The target is glycine--tRNA ligase from a Desulfobacterales bacterium.

Target sequence: MADTDLLFKFFDSYEAEAKRVTGEGLILPAYDYVLKCSHTFNVLDARGAISVTERTGFISRVRNLARLVAQGYLKQREEMDYPLKSKAAACEKE

Starting binder sequence: SKEEEERILDKMGKLLLRFARLWGSVEAALESSSSSSESRRLYRQARREWEEQLKEMRKVFRILQQ

Modelled complex:
């Protein structure tokens, strides 16, 4: 079905999309793309398509994506709290 | 409920950080490993923990999709 070259392209695409949607604050889609990257890496590794040397690089990329999305989540949570505090403060001033 | 949604989102964030920490420790261990057999053992152990974490992360994803 999908060959090794296509799976590498899928990984790259999922990684790029995770970064893009995280920057847009779309955390749930970003979380899904991290899962897709992780699965694609699993398939590539199981097929023997990733050398021992390459594993470290892919592990680092998946780790960095997870960290990026977690940071995006924390920012989104701050924005949700910030608007609520701002609205309450405005009511108190009047 | 708002409280339930907030709890699930918090769990999502914690799972992401735990997943990243797992791979960070695996990466450090592989860099410091002195033998290929130790490296293979560490990697296999990390793969099992990773599979368990992914399972939980998928459950959280399905809840958040509702």

All structures and binding effects here are computed predictions, not measurements.

Q: With the starting binder as parent, a candidate changes leucine 15 to glycine and tyrosine 43 to tryptophan. Leu15 grazes target Tyr31; Tyr43 hydrogen-bonds to target Asp45 and lies against Arg55. What happens?

A: It is predicted to bind worse, so the parent stays. No reliable complex emerges, but glycine may loosen the first helix, and tryptophan lacks tyrosine's hydroxyl.

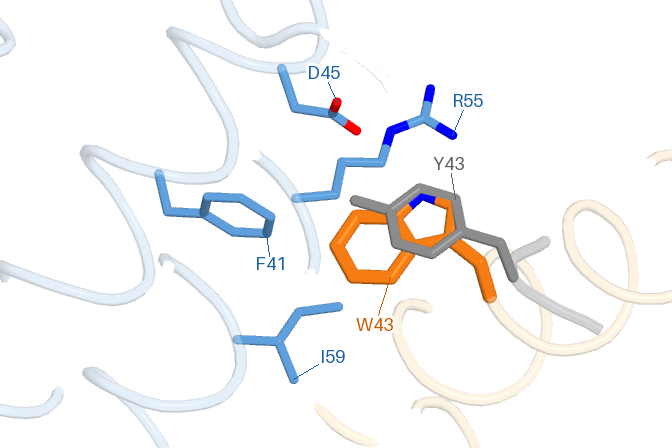
Tyrosine 43 to tryptophan, overlaid on the parent's pose near target Asp45 and Arg55, with the old side chain gray, the new orange and target residues blue. Dashes in these pictures mark polar contacts in a single prediction; only those that persist from model to model count as bonds in the text.

Q: Binder Trp23 rests against target Phe41, Ile59 and Arg63, while binder Arg47 hydrogen-bonds to target Asn42 and salt-bridges Asp45. What about tryptophan 23 to phenylalanine with arginine 47 to glutamate?

A: Predicted binding is weaker, and the binder's placement is uncertain. Phenylalanine probably fills less space, and Asp45 may repel glutamate.

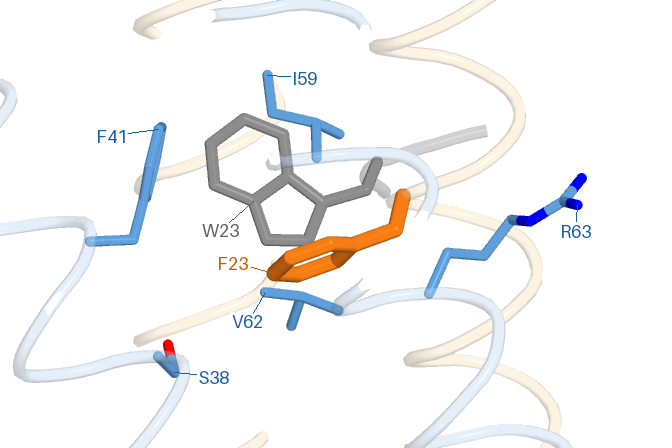
Tryptophan 23 to phenylalanine, near target Phe41, Ile59 and Arg63.

Q: A candidate changes glutamate 27 to leucine and phenylalanine 61 to histidine. Glu27 touches target Ser60 and salt-bridges Arg63; Phe61 contacts target Leu28, Tyr31 and Asp32. How does it fare?

A: It is predicted to bind better and becomes the parent. Leu27 lies across target Thr56, Ile59 and Ser60, while His61 meets target Tyr31 and Leu35 and hydrogen-bonds to Asp32. Broader nonpolar contact, a polar partner for the acid, or both could explain the gain.

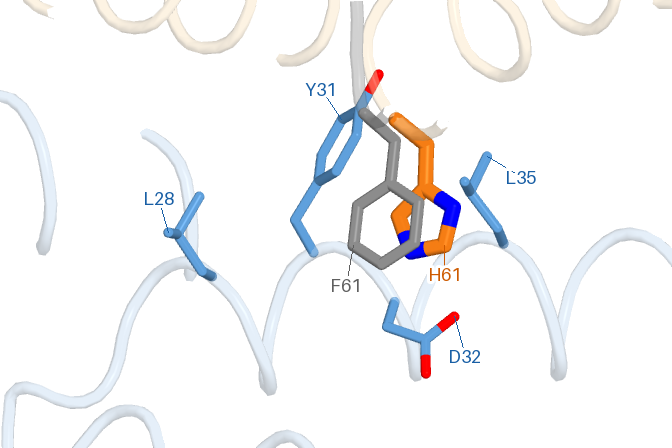
Phenylalanine 61 to histidine, near target Tyr31, Asp32 and Leu35.

Q: Binder Glu6 and Asp10 both salt-bridge target Arg77, and Asp10 hydrogen-bonds to target Tyr73. What follows from glutamate 6 to tyrosine with aspartate 10 to serine?

A: The pair is predicted to weaken binding greatly. Tyr6 reaches target Met80, and Ser10 hydrogen-bonds to Arg77 while keeping a backbone bond with Tyr73. These neutral contacts seem poor substitutes for charge pairing.

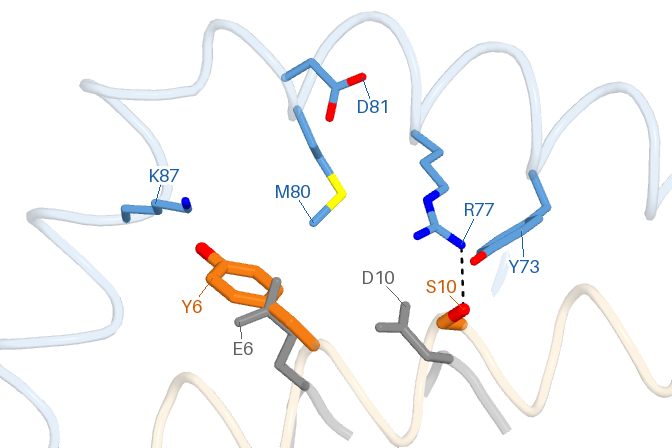
Glutamate 6 to tyrosine and aspartate 10 to serine, near target Tyr73, Arg77 and Met80.

Q: What about glycine 24 to serine with arginine 47 to methionine? Gly24 skims target Arg63, and Arg47 bonds with target Asn42 and Asp45.

A: The calculation strongly disfavors this candidate and cannot place it reliably. In this parent, losing the salt bridge may go uncompensated.

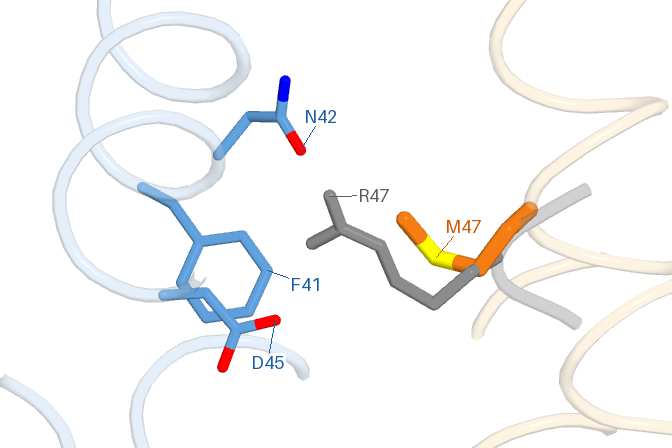
Arginine 47 to methionine, near target Phe41, Asn42 and Asp45.

Q: Binder Glu6 pairs with target Arg77, Leu9 touches target Tyr73, and Leu16 nestles among target Tyr31, Ala66, Val69 and Ala70. How do glutamate 6 to arginine, leucine 9 to phenylalanine and leucine 16 to valine fare together?

A: Predicted binding is much weaker, with no dependable arrangement. Arg77 may repel arginine, and valine may be too short for the nonpolar patch.

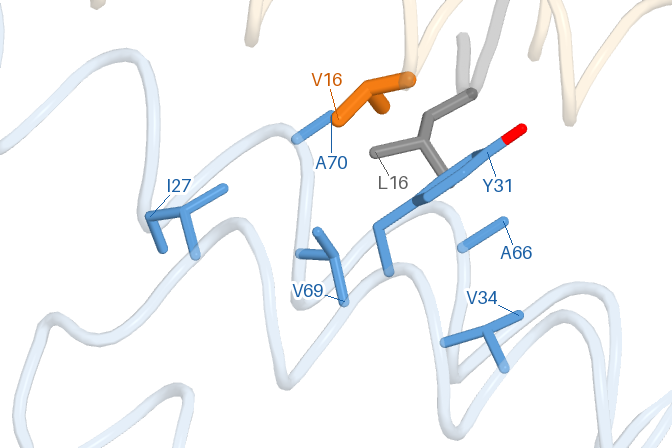
Leucine 16 to valine, near target Tyr31, Val69 and Ala70.

Q: Suppose the replacements are leucine 30 to phenylalanine and arginine 47 to leucine. Leu30 brushes target Thr56; Arg47 engages target Asn42 and Asp45. What is expected?

A: They are expected to hurt considerably. The complex is unresolved, though leucine cannot make arginine's polar bonds and phenylalanine might crowd the interface's edge.

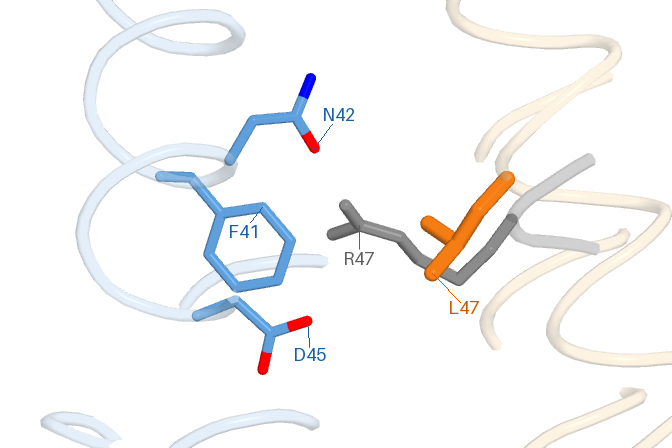
Arginine 47 to leucine, near target Asn42 and Asp45.

Q: Binder Leu16 occupies the patch around target Tyr31 and Val69, while Glu51 only grazes target Asn42. What of leucine 16 to alanine with glutamate 51 to aspartate?

A: This candidate is predicted to bind far worse. Its contacts are uncertain, but alanine plausibly leaves a hydrophobic gap.

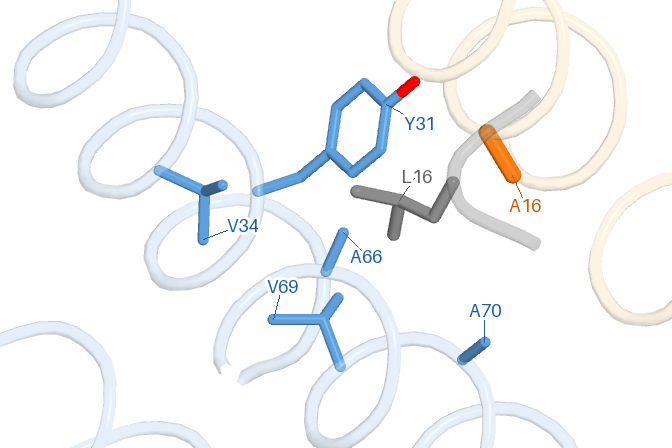
Leucine 16 to alanine, near target Tyr31, Ala66 and Val69.

Q: How does glutamate 6 to aspartate with leucine 30 to tryptophan compare? Glu6 salt-bridges target Arg77, and Leu30 scarcely reaches target Thr56.

A: Predicted binding is much weaker. Trp30 contacts target Val52 and Arg55 and hydrogen-bonds to Thr56, but Asp6 loses the salt bridge. The shorter acid's poor reach may outweigh the added contacts.

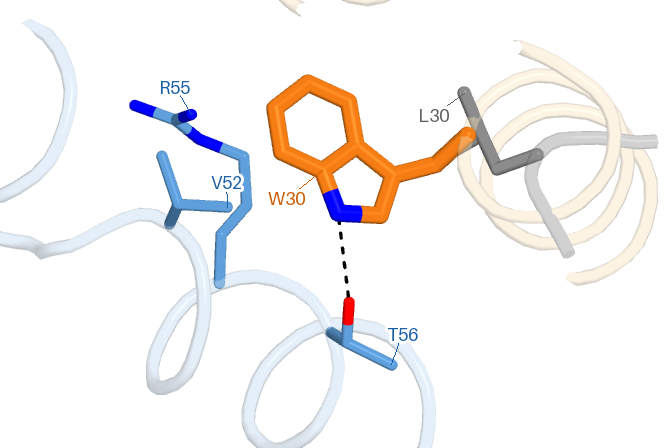
Leucine 30 to tryptophan, near target Val52, Arg55 and Thr56.

Q: Binder Asp10 bonds with target Tyr73 and Arg77, and Leu17 leans on target Ala70. What comes of aspartate 10 to glycine with leucine 17 to isoleucine?

A: They are predicted to weaken binding sharply, leaving no trustworthy placement. Glycine removes the acid and may destabilize the helix.

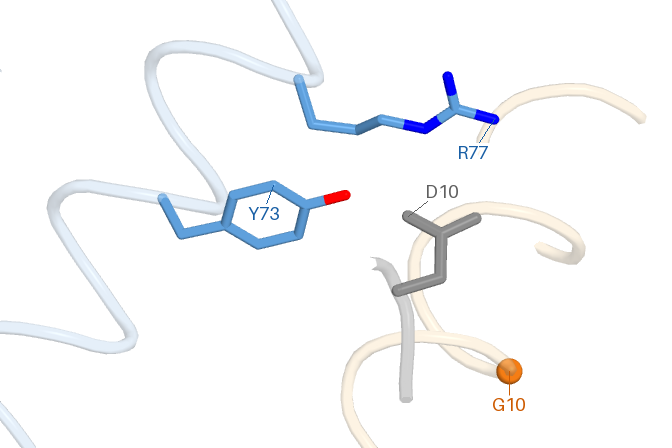
Aspartate 10 to glycine, overlaid on the parent's pose near target Tyr73 and Arg77.

Q: A candidate changes phenylalanine 19 to methionine and leucine 54 to methionine, one on each helix. Phe19 contacts target Val62 and Ala66; Leu54 contacts target Ser38. What happens?

A: It is predicted to bind far better and becomes the parent. Met19 meets target Val34 and Ala66, while Met54 reaches target Leu35 as well as Ser38. Flexible nonpolar chains probably follow this surface more closely, though neither replacement is tested alone.

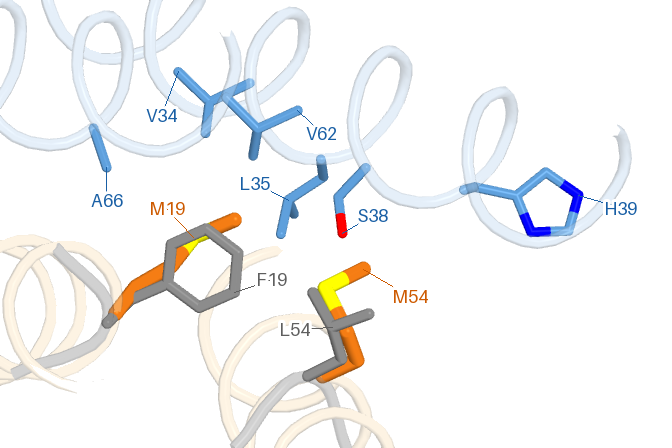
Phenylalanine 19 to methionine and leucine 54 to methionine, near target Val34, Leu35, Ser38 and Ala66.

Q: Binder Glu6 and Arg47 salt-bridge target Arg77 and Asp45, respectively. What about glutamate 6 to arginine with arginine 47 to methionine?

A: This is expected to hurt greatly. Arg6 pairs with target Asp81 but sits near the positive Arg77, and Met47 merely brushes target Asn42 and Asp45. The new bridge apparently cannot offset those lost.

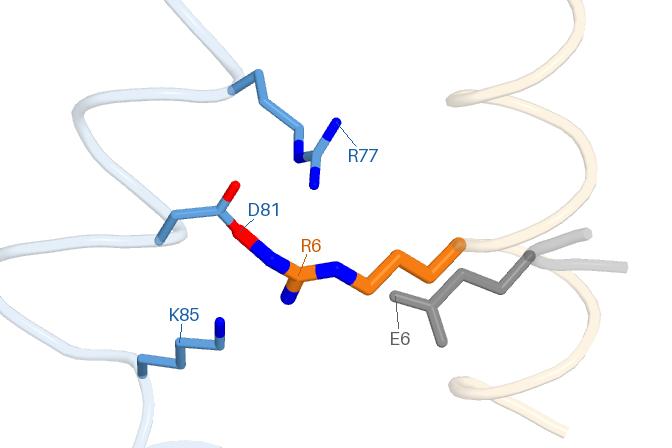
Glutamate 6 to arginine, near target Arg77 and Asp81.

Q: What if arginine 47 to methionine accompanies histidine 61 to lysine? Arg47 pairs with target Asp45; His61 contacts target Tyr31, Asp32 and Leu35.

A: The calculation strongly disfavors this pair. Met47 makes only glancing contact. Lys61 salt-bridges Asp32 but leaves Tyr31 and approaches target Lys36, so lost packing and repulsion may contribute.

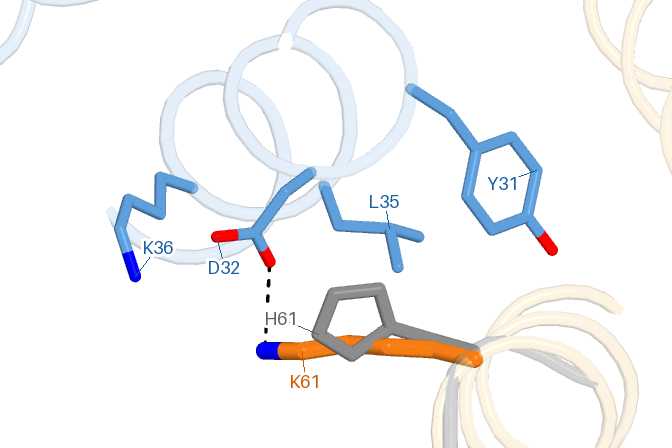
Histidine 61 to lysine, near target Tyr31, Asp32 and Lys36.

Q: Binder Leu30 skims target Thr56 and Ile59, and Arg47 pairs with target Asp45. How do leucine 30 to lysine and arginine 47 to lysine fare?

A: Predicted binding is far weaker, although position 47 stays positive. Without a credible complex, contacts cannot explain why.

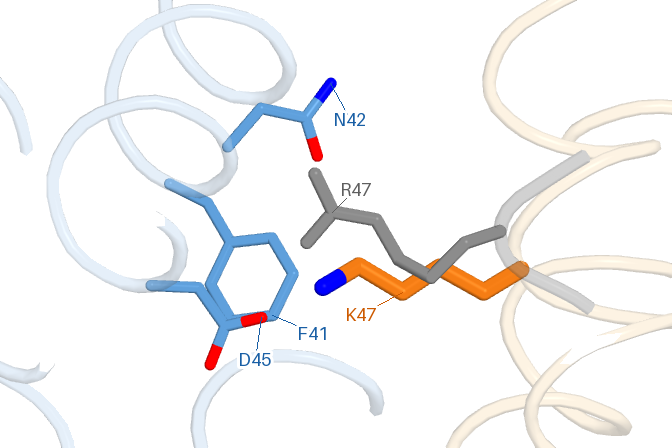
Arginine 47 to lysine, overlaid on the parent's pose near target Asn42 and Asp45.

Q: Consider tryptophan 23 to phenylalanine with leucine 30 to glutamine. Trp23 now spans target Ser38, Phe41, Ile59, Val62 and Arg63; Leu30 grazes target Thr56. What is predicted?

A: The candidate is predicted to bind much worse. Gln30 hydrogen-bonds to Thr56, but Phe23 retains only Ile59 and Arg63, suggesting that the smaller ring underfills this site.

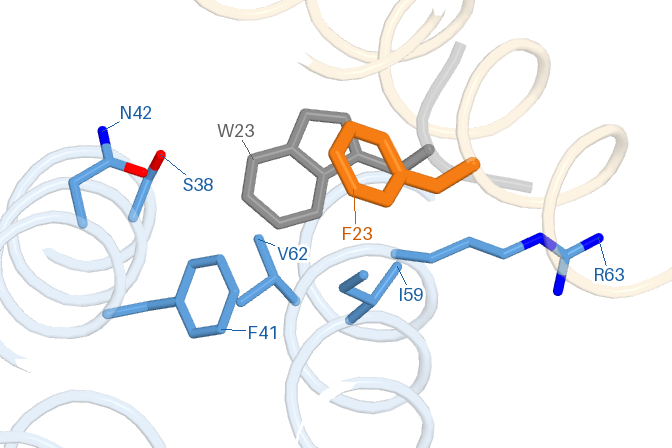
Tryptophan 23 to phenylalanine, near target Phe41, Ile59 and Val62.

Q: Binder Tyr43 contacts target Asp45, Arg55 and Ile59, and Met54 covers target Leu35 and Ser38. What of tyrosine 43 to arginine with methionine 54 to proline?

A: They are predicted to weaken binding greatly, and the placement is unclear. Proline likely disrupts the second helix, and Arg55 may repel arginine.

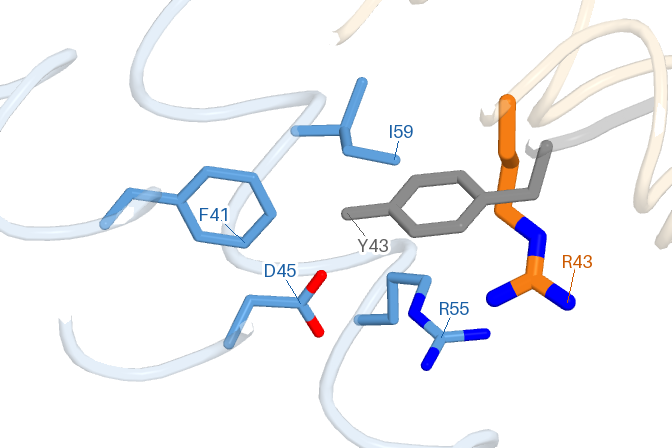
Tyrosine 43 to arginine, overlaid on the parent's pose near target Asp45 and Arg55.

Q: What about methionine 19 to tryptophan with valine 60 to isoleucine? Met19 sits against target Val34 and Ala66; Val60 just reaches target Tyr31.

A: These replacements are expected to hurt substantially. No convincing complex forms, perhaps because tryptophan is too bulky here.

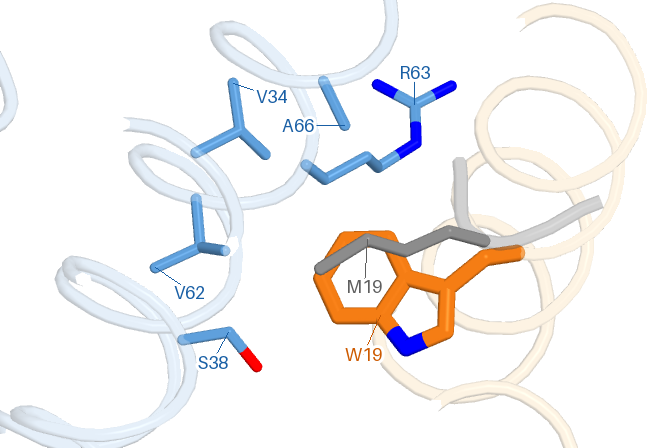
Methionine 19 to tryptophan, near target Val34, Val62 and Ala66.

Q: Binder Gly24 brushes target Arg63, Arg47 salt-bridges target Asp45, and Trp50 touches target Ile59. How do glycine 24 to serine, arginine 47 to methionine and tryptophan 50 to asparagine fare together?

A: Predicted binding is far stronger, and all three are kept. Ser24 hydrogen-bonds to target Arg67, Asn50 hydrogen-bonds to target Ser38, and Met47 settles against target Phe41, Asn42 and Asp45. Binder Arg58 gains a salt bridge to target Asp32, though near Lys36. Removing the bulky tryptophan may let methionine fit, but the earlier serine and methionine pair had a different parent, so Asn50's effect is not isolated.

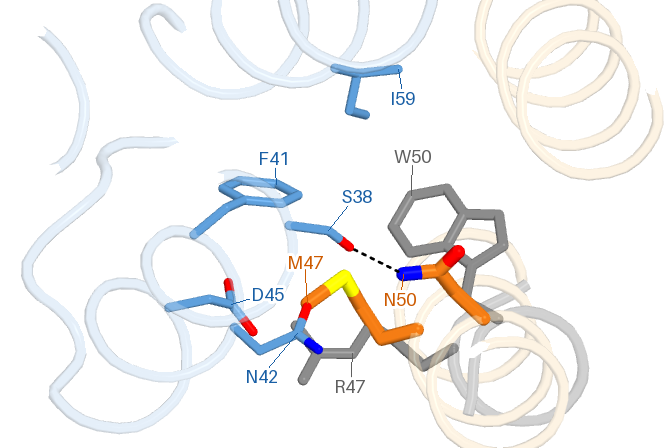
Arginine 47 to methionine and tryptophan 50 to asparagine, near target Ser38, Phe41 and Asp45.

The best design overall, predicted to bind far better than the start, carries Met19, Ser24, Leu27, Met47, Asn50, Met54 and His61: SKEEEERILDKMGKLLLRMARLWSSVLAALESSSSSSESRRLYRQAMRENEEQMKEMRKVHRILQQ

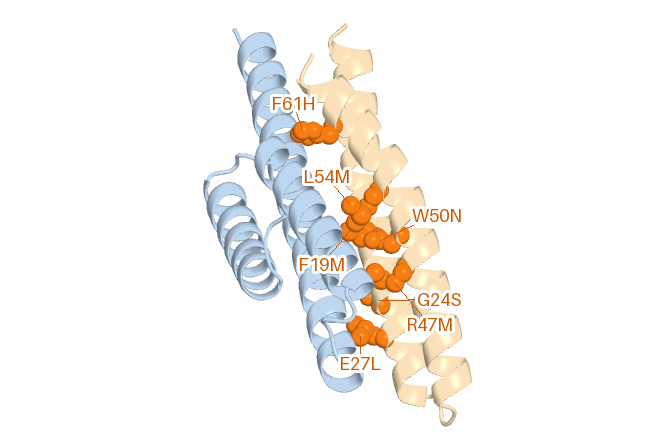
The final complex, with the target pale blue, the binder pale orange and side chains that differ from the start as orange spheres.

On the binder's first helix, the predictions favor Glu6 and Asp10 facing target Arg77, followed by a well-fitted hydrophobic stripe: Leu16 by target Tyr31, flexible Met19 by target Ala66, and large Trp23 and Leu27 by target Ile59. On the second helix, they favor Tyr43 bonding to target Asp45, Met54 against target Leu35, and polar His61 beside target Asp32. Met47 is favored only alongside the small hydrogen-bonding residues Ser24 and Asn50; otherwise Arg47 fares better.

Because replacements come in groups, individual blame is tentative. Still, the predictions argue against removing the acids near target Arg77, shrinking binder Leu16 or Trp23, putting tryptophan at position 19, and introducing glycine or proline into the helices.